# Fitting a minibinder to a VOC family protein

How can a small helical protein grip a surface where nonpolar side chains lie next to charges and exposed loop backbone? Covering the nonpolar parts releases water, but any polar group buried along with them needs a new partner. That is the problem posed by this site on a VOC family protein from Bacillales.

Target sequence: MLKLHHYAIEVTEVQMVRDFYMNLLGFVEDEKVEFAGEEILFLRNGDFLLELIQVNQEETPPGNVHLCFETKSIDDIIEKFLKAGIAPDEGPYTLKNGWKTVFYRGSANEILEFLEP

Starting binder, 85 residues: GLYEEFRGLNRGEAAFVINDMQHKLQIYQRVLPDTPDNLRTFAAIESLIAEARRANKAGDKDRAARAYVKIAALLAELKQRIKAQ

All structures and outcomes here come from structure prediction, with no binding measured.

The binder initially meets the target mainly through helix 2. Its Phe16 rests on the target's Arg105 and Asn109, while His23, Ile27, Tyr28 and Val31 cover a patch formed by the target's Tyr93, Phe103 and Ile111. The end of that helix and the following loop engage the target's Lys96. Each variant is compared with the current lead, beginning with this design.

## F16M, H23Y, D34R and K79E

What happens when F16M and H23Y accompany the charge reversals D34R and K79E? Binding is predicted to be greatly impaired. The binder's Asp34 and Lys79 originally form salt bridges with the target's Lys96 and Glu90, so both reversals could turn attraction into repulsion. Tyrosine may also crowd the target's Phe103 and Ile111. With no reliable pose for the variant, these remain inferences.

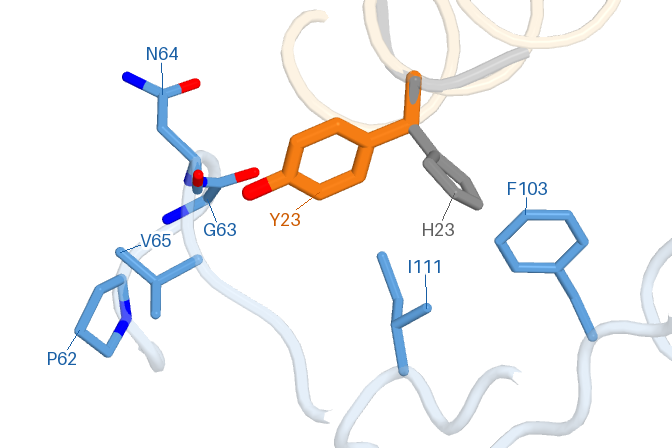
H23Y overlaid on the earlier pose near the target's Phe103 and Ile111, with the old side chain gray, the new one orange and target residues blue. Each close-up shows one of several predicted models, with close polar atoms joined by dashes; some don't hold up in repeat predictions, and the text doesn't count them.

## I27K and Q29L

How does the binder fare with I27K and Q29L? The pair is predicted to impair binding severely, and the model cannot settle on a complex. In the lead, Ile27 packs against the target's Glu90, Tyr93 and Phe103, where burying a charge could be costly. The binder's Gln29 bonds through its backbone, which leucine retains, making Lys27 the likelier culprit.

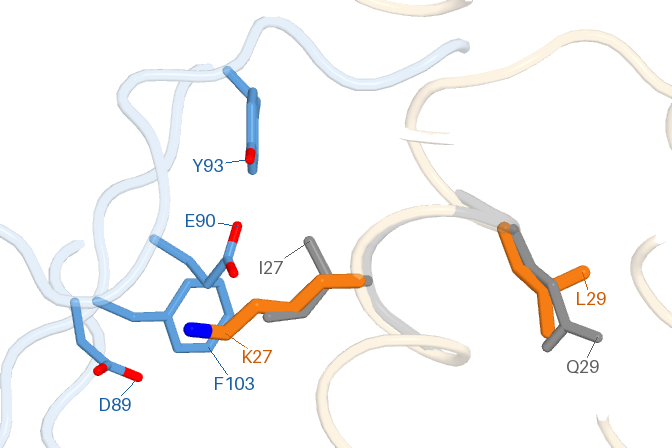
I27K and Q29L overlaid on the earlier pose, with the target's Glu90, Tyr93 and Phe103.

## D34N

What does removing a charge with D34N do? Predicted binding is essentially unchanged, and the lead stays. The salt bridge to the target's Lys96 becomes a hydrogen bond, suggesting that a neutral polar partner suffices here.

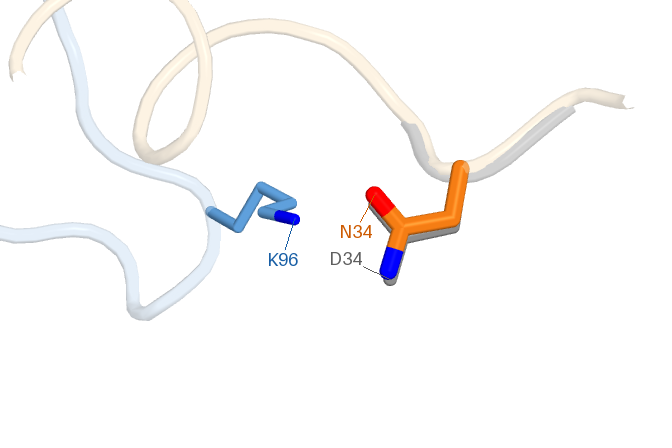
D34N beside the target's Lys96.

## Y28R, R30Q, V31F and L32V

What follows from combining Y28R, R30Q, V31F and L32V? The set is predicted to impair binding sharply, leaving no dependable pose. In the lead, Tyr28 hydrogen-bonds to the target's Glu90 and joins Val31 against the target's Tyr93, while Arg30 and Leu32 bond to the target's Lys96 through their backbones. Reshaping this whole stretch may spoil the fit, but no single substitution can be blamed.

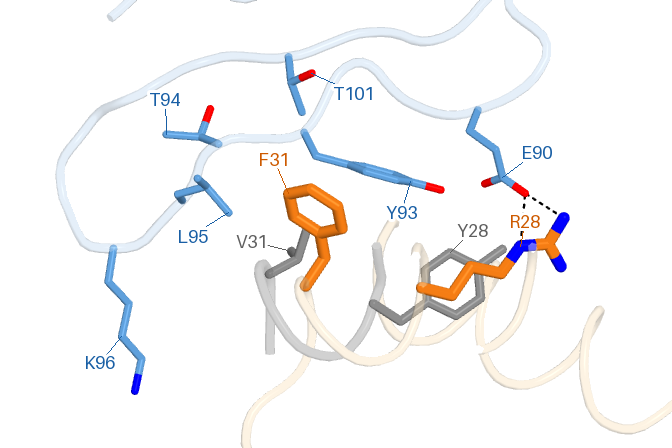
V31F and Y28R with the target's Glu90, Tyr93 and Leu95.

## D34E

Does lengthening the acid with D34E matter? The prediction barely moves, so Asp34 stays. Glutamate keeps the salt bridge to the target's Lys96, whose flexible side chain can presumably accommodate either length.

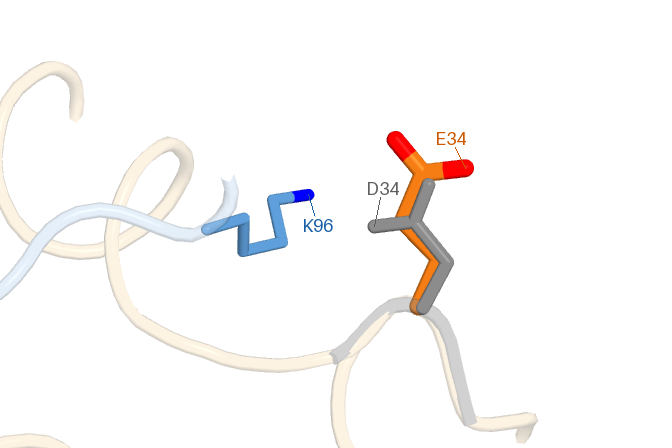
D34E beside the target's Lys96.

## N19W and L32Q

How do N19W and L32Q affect the complex? They are predicted to impair binding, and the binder's placement becomes uncertain. The lead's Asn19 sits against the target's Gly63, where tryptophan may be too bulky. Glutamine could preserve the binder's Leu32 backbone bond but might disturb the loop.

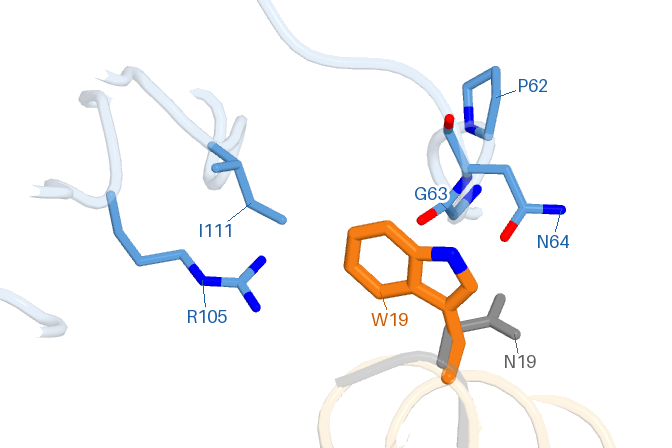
N19W overlaid on the earlier pose near the target's Pro62, Gly63 and Asn64.

## E13Q and F16R

What is the effect of E13Q with F16R? Together they are predicted to improve binding, and this variant becomes the current lead. Binder position 13 has no steady target contact before or after. Position 16 trades packing on the target's Arg105 and Asn109 for packing on its Pro62. Arginine's long chain and polar tip may suit that loop, though the two substitutions are not separated.

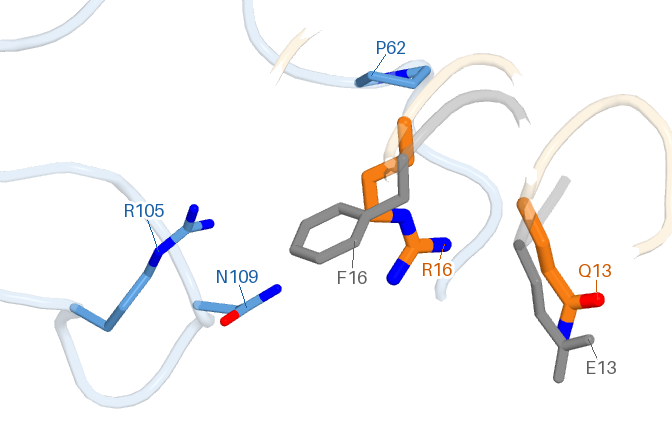
F16R and E13Q with the target's Pro62, Arg105 and Asn109.

## K24E

What does the charge reversal K24E do? It is predicted to impair binding. The binder's Lys24 packs against the target's Glu90 and forms a salt bridge with it, whereas glutamate puts two negative charges close together. Because the substitution is made alone, it is good evidence that charge matters here.

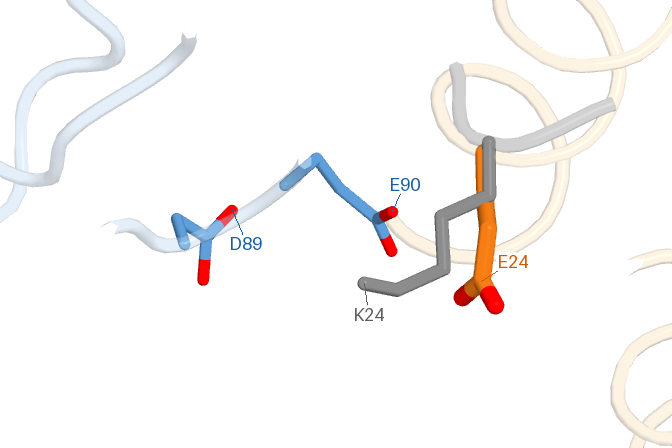
K24E near the target's Asp89 and Glu90.

## I27G, Y28L, R30E and P33Q

What comes of I27G, Y28L, R30E and P33Q? A large impairment of binding is predicted, with no trustworthy arrangement of the chains. Glycine removes the side chain that covers the target's Tyr93 and Phe103, and leucine cannot supply tyrosine's hydrogen bond to the target's Glu90. Either loss could contribute, as could the other two substitutions.

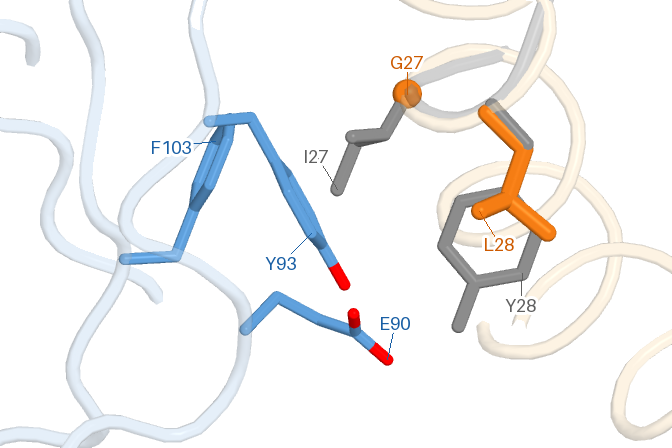
I27G and Y28L overlaid on the earlier pose, with the target's Glu90, Tyr93 and Phe103.

## R11P, D20L, H23L and K83Q

How does the design respond to R11P, D20L, H23L and K83Q? The combination is predicted to improve binding, and all four enter the current lead. Binder position 20 exchanges a salt bridge with the target's Arg105 for packing on its Ile111. Leu23 rests on the target's Phe103, where histidine touched both Phe103 and Ile111. Positions 11 and 83 make no steady target contact.

The binder's Arg16 also gains packing on the target's Thr60 and a hydrogen bond to its Pro61 backbone, despite approaching the positive Arg105. Better nonpolar coverage is a plausible explanation, but the credit belongs to the set.

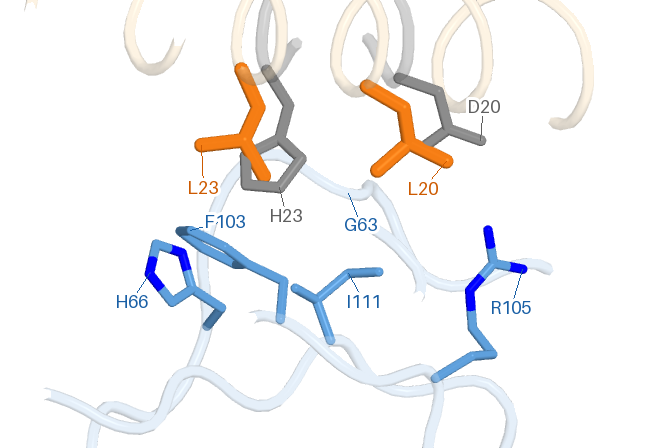
H23L and D20L with the target's Phe103, Arg105 and Ile111.

## N19Q and R30F

Where do N19Q and R30F take the design? They are predicted to impair binding greatly. The lead's Asn19 now hydrogen-bonds to the target's Pro62 backbone. The longer glutamine bonds to Gly63 instead, and the binder's Arg16 loses its contacts with the target's Pro61 and Pro62 and a bond to Asn109. The binder's Phe30 keeps its backbone bond to the target's Lys96, so the visible disruption is at the other end of the helix.

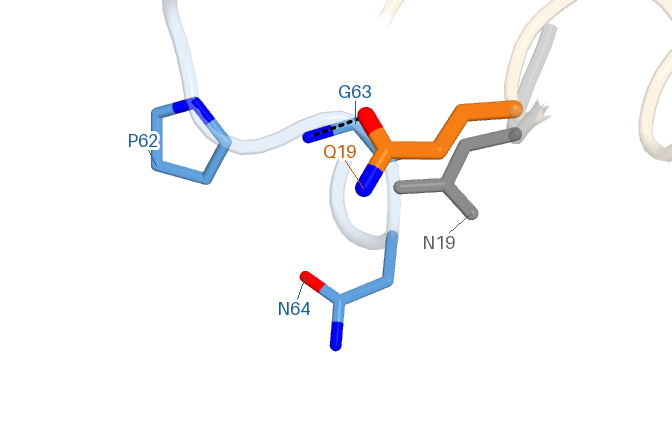
N19Q with the target's Pro62, Gly63 and Asn64.

## L20Q and L23D

What happens with the polar pair L20Q and L23D? Binding is predicted to be heavily impaired. The binder's Gln20 leaves the target's Ile111 and only grazes Arg105, while Asp23 has no steady contact in place of leucine's packing on Phe103. The binder's Arg16 also lets go of the target's Pro61 and Pro62. The result fits a patch that prefers nonpolar partners.

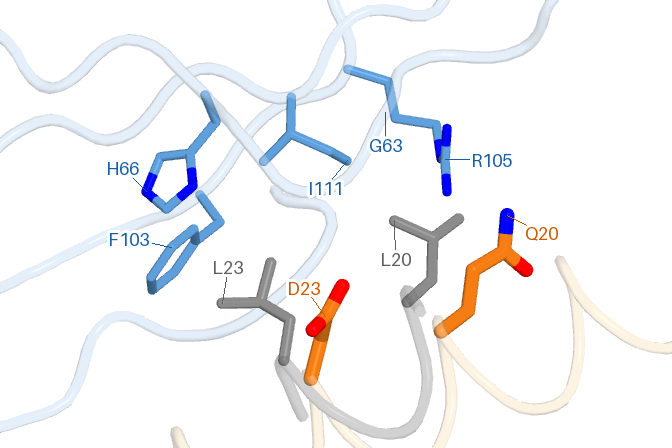
L20Q and L23D with the target's Phe103, Arg105 and Ile111.

## Q13N and N19A

What do the shorter side chains of Q13N and N19A change? Predicted binding stays about level, and neither is kept. The binder's Ala19 still packs on the target's Gly63 and Asn64 but loses the Pro62 hydrogen bond, while Asn13 gains a bond to the target's Thr60. The binder's Arg16 sheds some contacts yet keeps its bond to the target's Pro61. Small size may matter more than hydrogen bonding at position 19, unless the two substitutions offset each other.

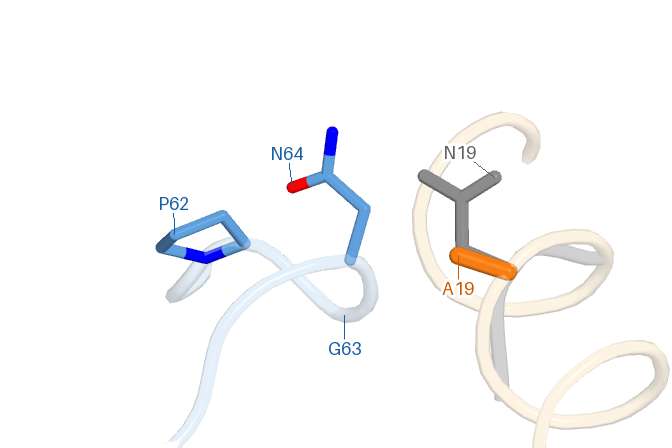
N19A with the target's Pro62, Gly63 and Asn64.

## R30S and P33G

What results from R30S and P33G? They are predicted to impair binding drastically. The binder's Ser30 keeps the backbone bond to the target's Lys96, and Pro33 made only a glancing contact to begin with. Farther away, the binder's Arg16 and Asn19 lose their hydrogen bonds to the target's Pro61 and Pro62. Added flexibility might shift the helix, but local contacts do not explain the outcome.

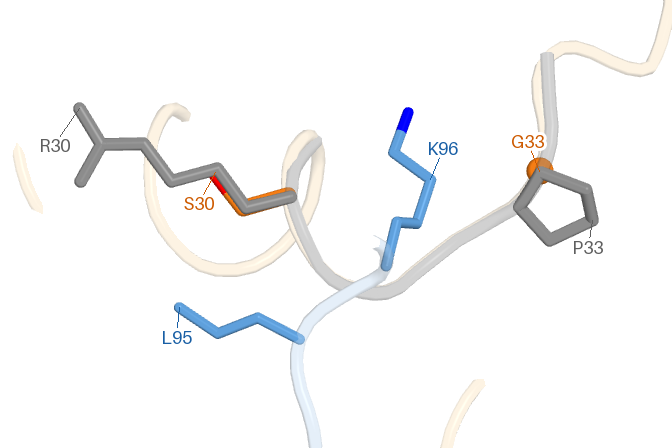
R30S and P33G with the target's Leu95 and Lys96.

## A73P

What does A73P do in the binder's helix 4? It leaves predicted binding much the same and is not adopted. Neither residue steadily touches the target. Proline usually disrupts helices, so this result is no assurance about folding.

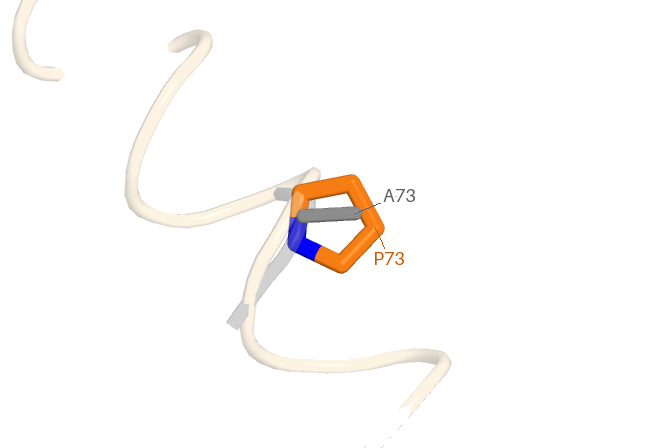
A73P, with no target residue close enough to be drawn.

## R16F and R30Q

How does R16F perform alongside R30Q? The variant is predicted to impair binding greatly. The binder's Phe16 packs on the target's Thr60, Pro61, Gly63 and Arg105, but cannot make arginine's hydrogen bonds to Pro61 and Asn109. Gln30 keeps its backbone bond and adds packing on the target's Leu95. The missing hydrogen bonds offer an explanation, although losing Arg30 may also matter.

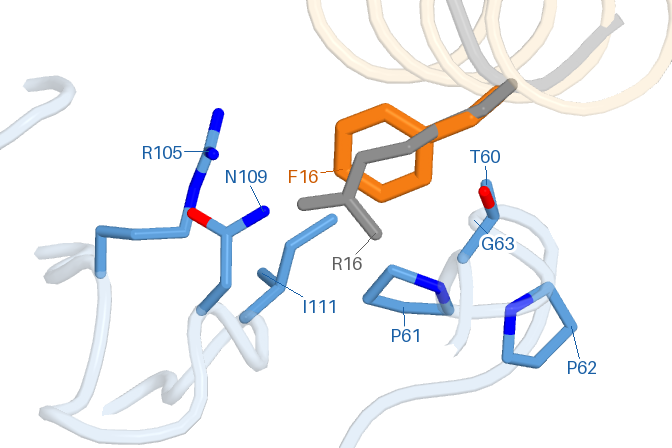
R16F with the target's Thr60, Pro61, Arg105 and Asn109.

## N19Q, Q29L, V31I and P33R

What is the outcome of N19Q, Q29L, V31I and P33R? The model predicts strongly impaired binding. The binder's Leu29 keeps its backbone bond, Ile31 adds packing on the target's Leu95, and Arg33 finds no steady partner. Gln19 again bonds to the target's Gly63 rather than Pro62, and the binder's Arg16 loses the target's Thr60 and Pro61. The repetition casts suspicion on N19Q without isolating it.

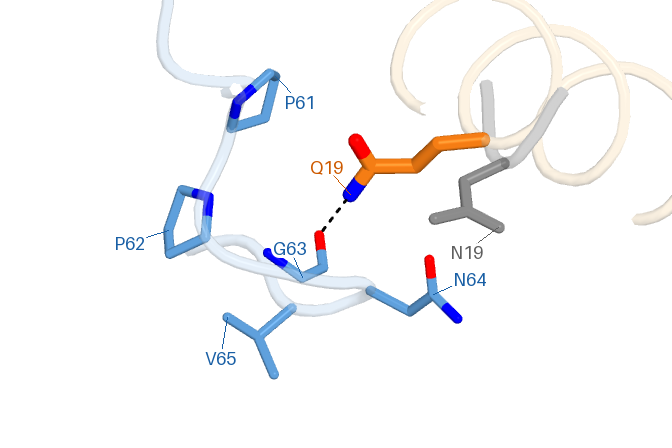
N19Q with the target's Pro61, Pro62 and Gly63.

## K24H, V31T, D34E and K79R

How do K24H, V31T, D34E and K79R work together? They are predicted to impair binding severely, and no convincing pose emerges. D34E was neutral alone in an earlier lead, and K79R preserves charge. Suspicion therefore falls on mostly uncharged histidine beside the target's Glu90 and on threonine's hydroxyl against its Tyr93.

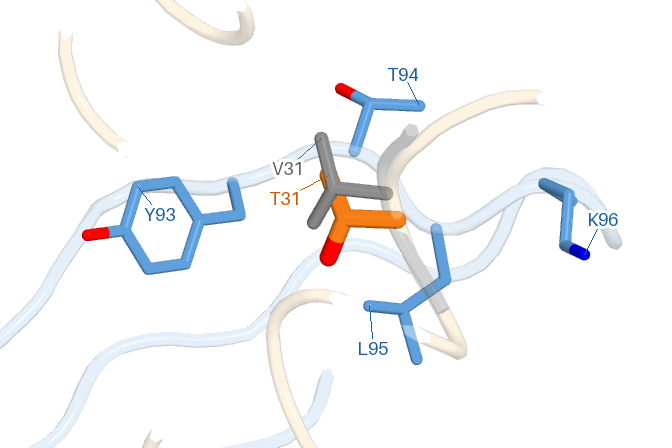
V31T with the target's Tyr93, Leu95 and Lys96.

## A15K

What does adding a charge with A15K do? It is predicted to improve binding, and the variant becomes the current lead. Like alanine, the binder's Lys15 only brushes the target's Pro62. The binder's Leu23 gains packing on the target's Ile111, but that also occurs in neutral and impaired variants, so the contacts leave the improvement unexplained.

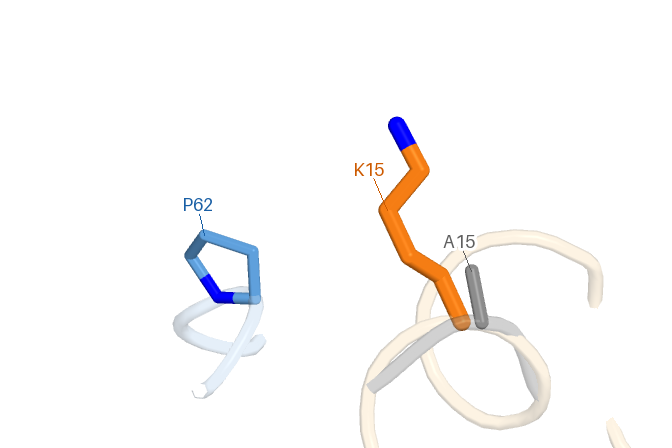
A15K near the target's Pro62.

## What this target wants from a binder

The best design carries R11P, E13Q, A15K, F16R, D20L, H23L and K83Q. It is predicted to bind far better than the starting design, with a confidently modelled interface.

Final sequence: GLYEEFRGLNPGQAKRVINLMQLKLQIYQRVLPDTPDNLRTFAAIESLIAEARRANKAGDKDRAARAYVKIAALLAELKQRIQAQ

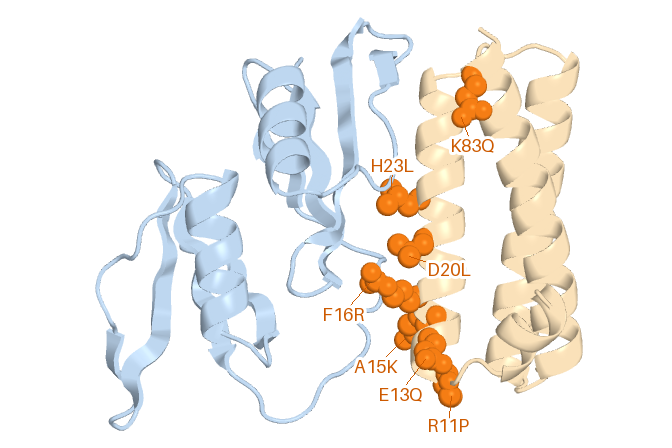
The whole final complex, with the target pale blue, the binder pale orange and side chains that differ from the start as orange spheres.

The predictions favor a nonpolar center on helix 2: the binder's Leu20, Leu23, Ile27 and Val31 covering the target's Ile111, Phe103 and Tyr93. The binder's Tyr28 adds both packing and a hydrogen bond to the target's Glu90, an acid also paired with the binder's Lys24 and Lys79.

At one end, they favor arginine at binder position 16, hydrogen-bonded to the target's Pro61 and Asn109, with lysine at 15 and a small residue such as asparagine or alanine at 19. At the other, the backbones of binder residues 29, 30 and 32 hold the target's Lys96, and position 34 accepts aspartate, glutamate or asparagine. Arg30 is safest kept, since every variant replacing it fares much worse, though always with other substitutions.

The predictions argue against an acid at position 24 and, less directly, against polar residues in the nonpolar center, larger side chains at 19, and changes that pull Arg16 away from the target's loop.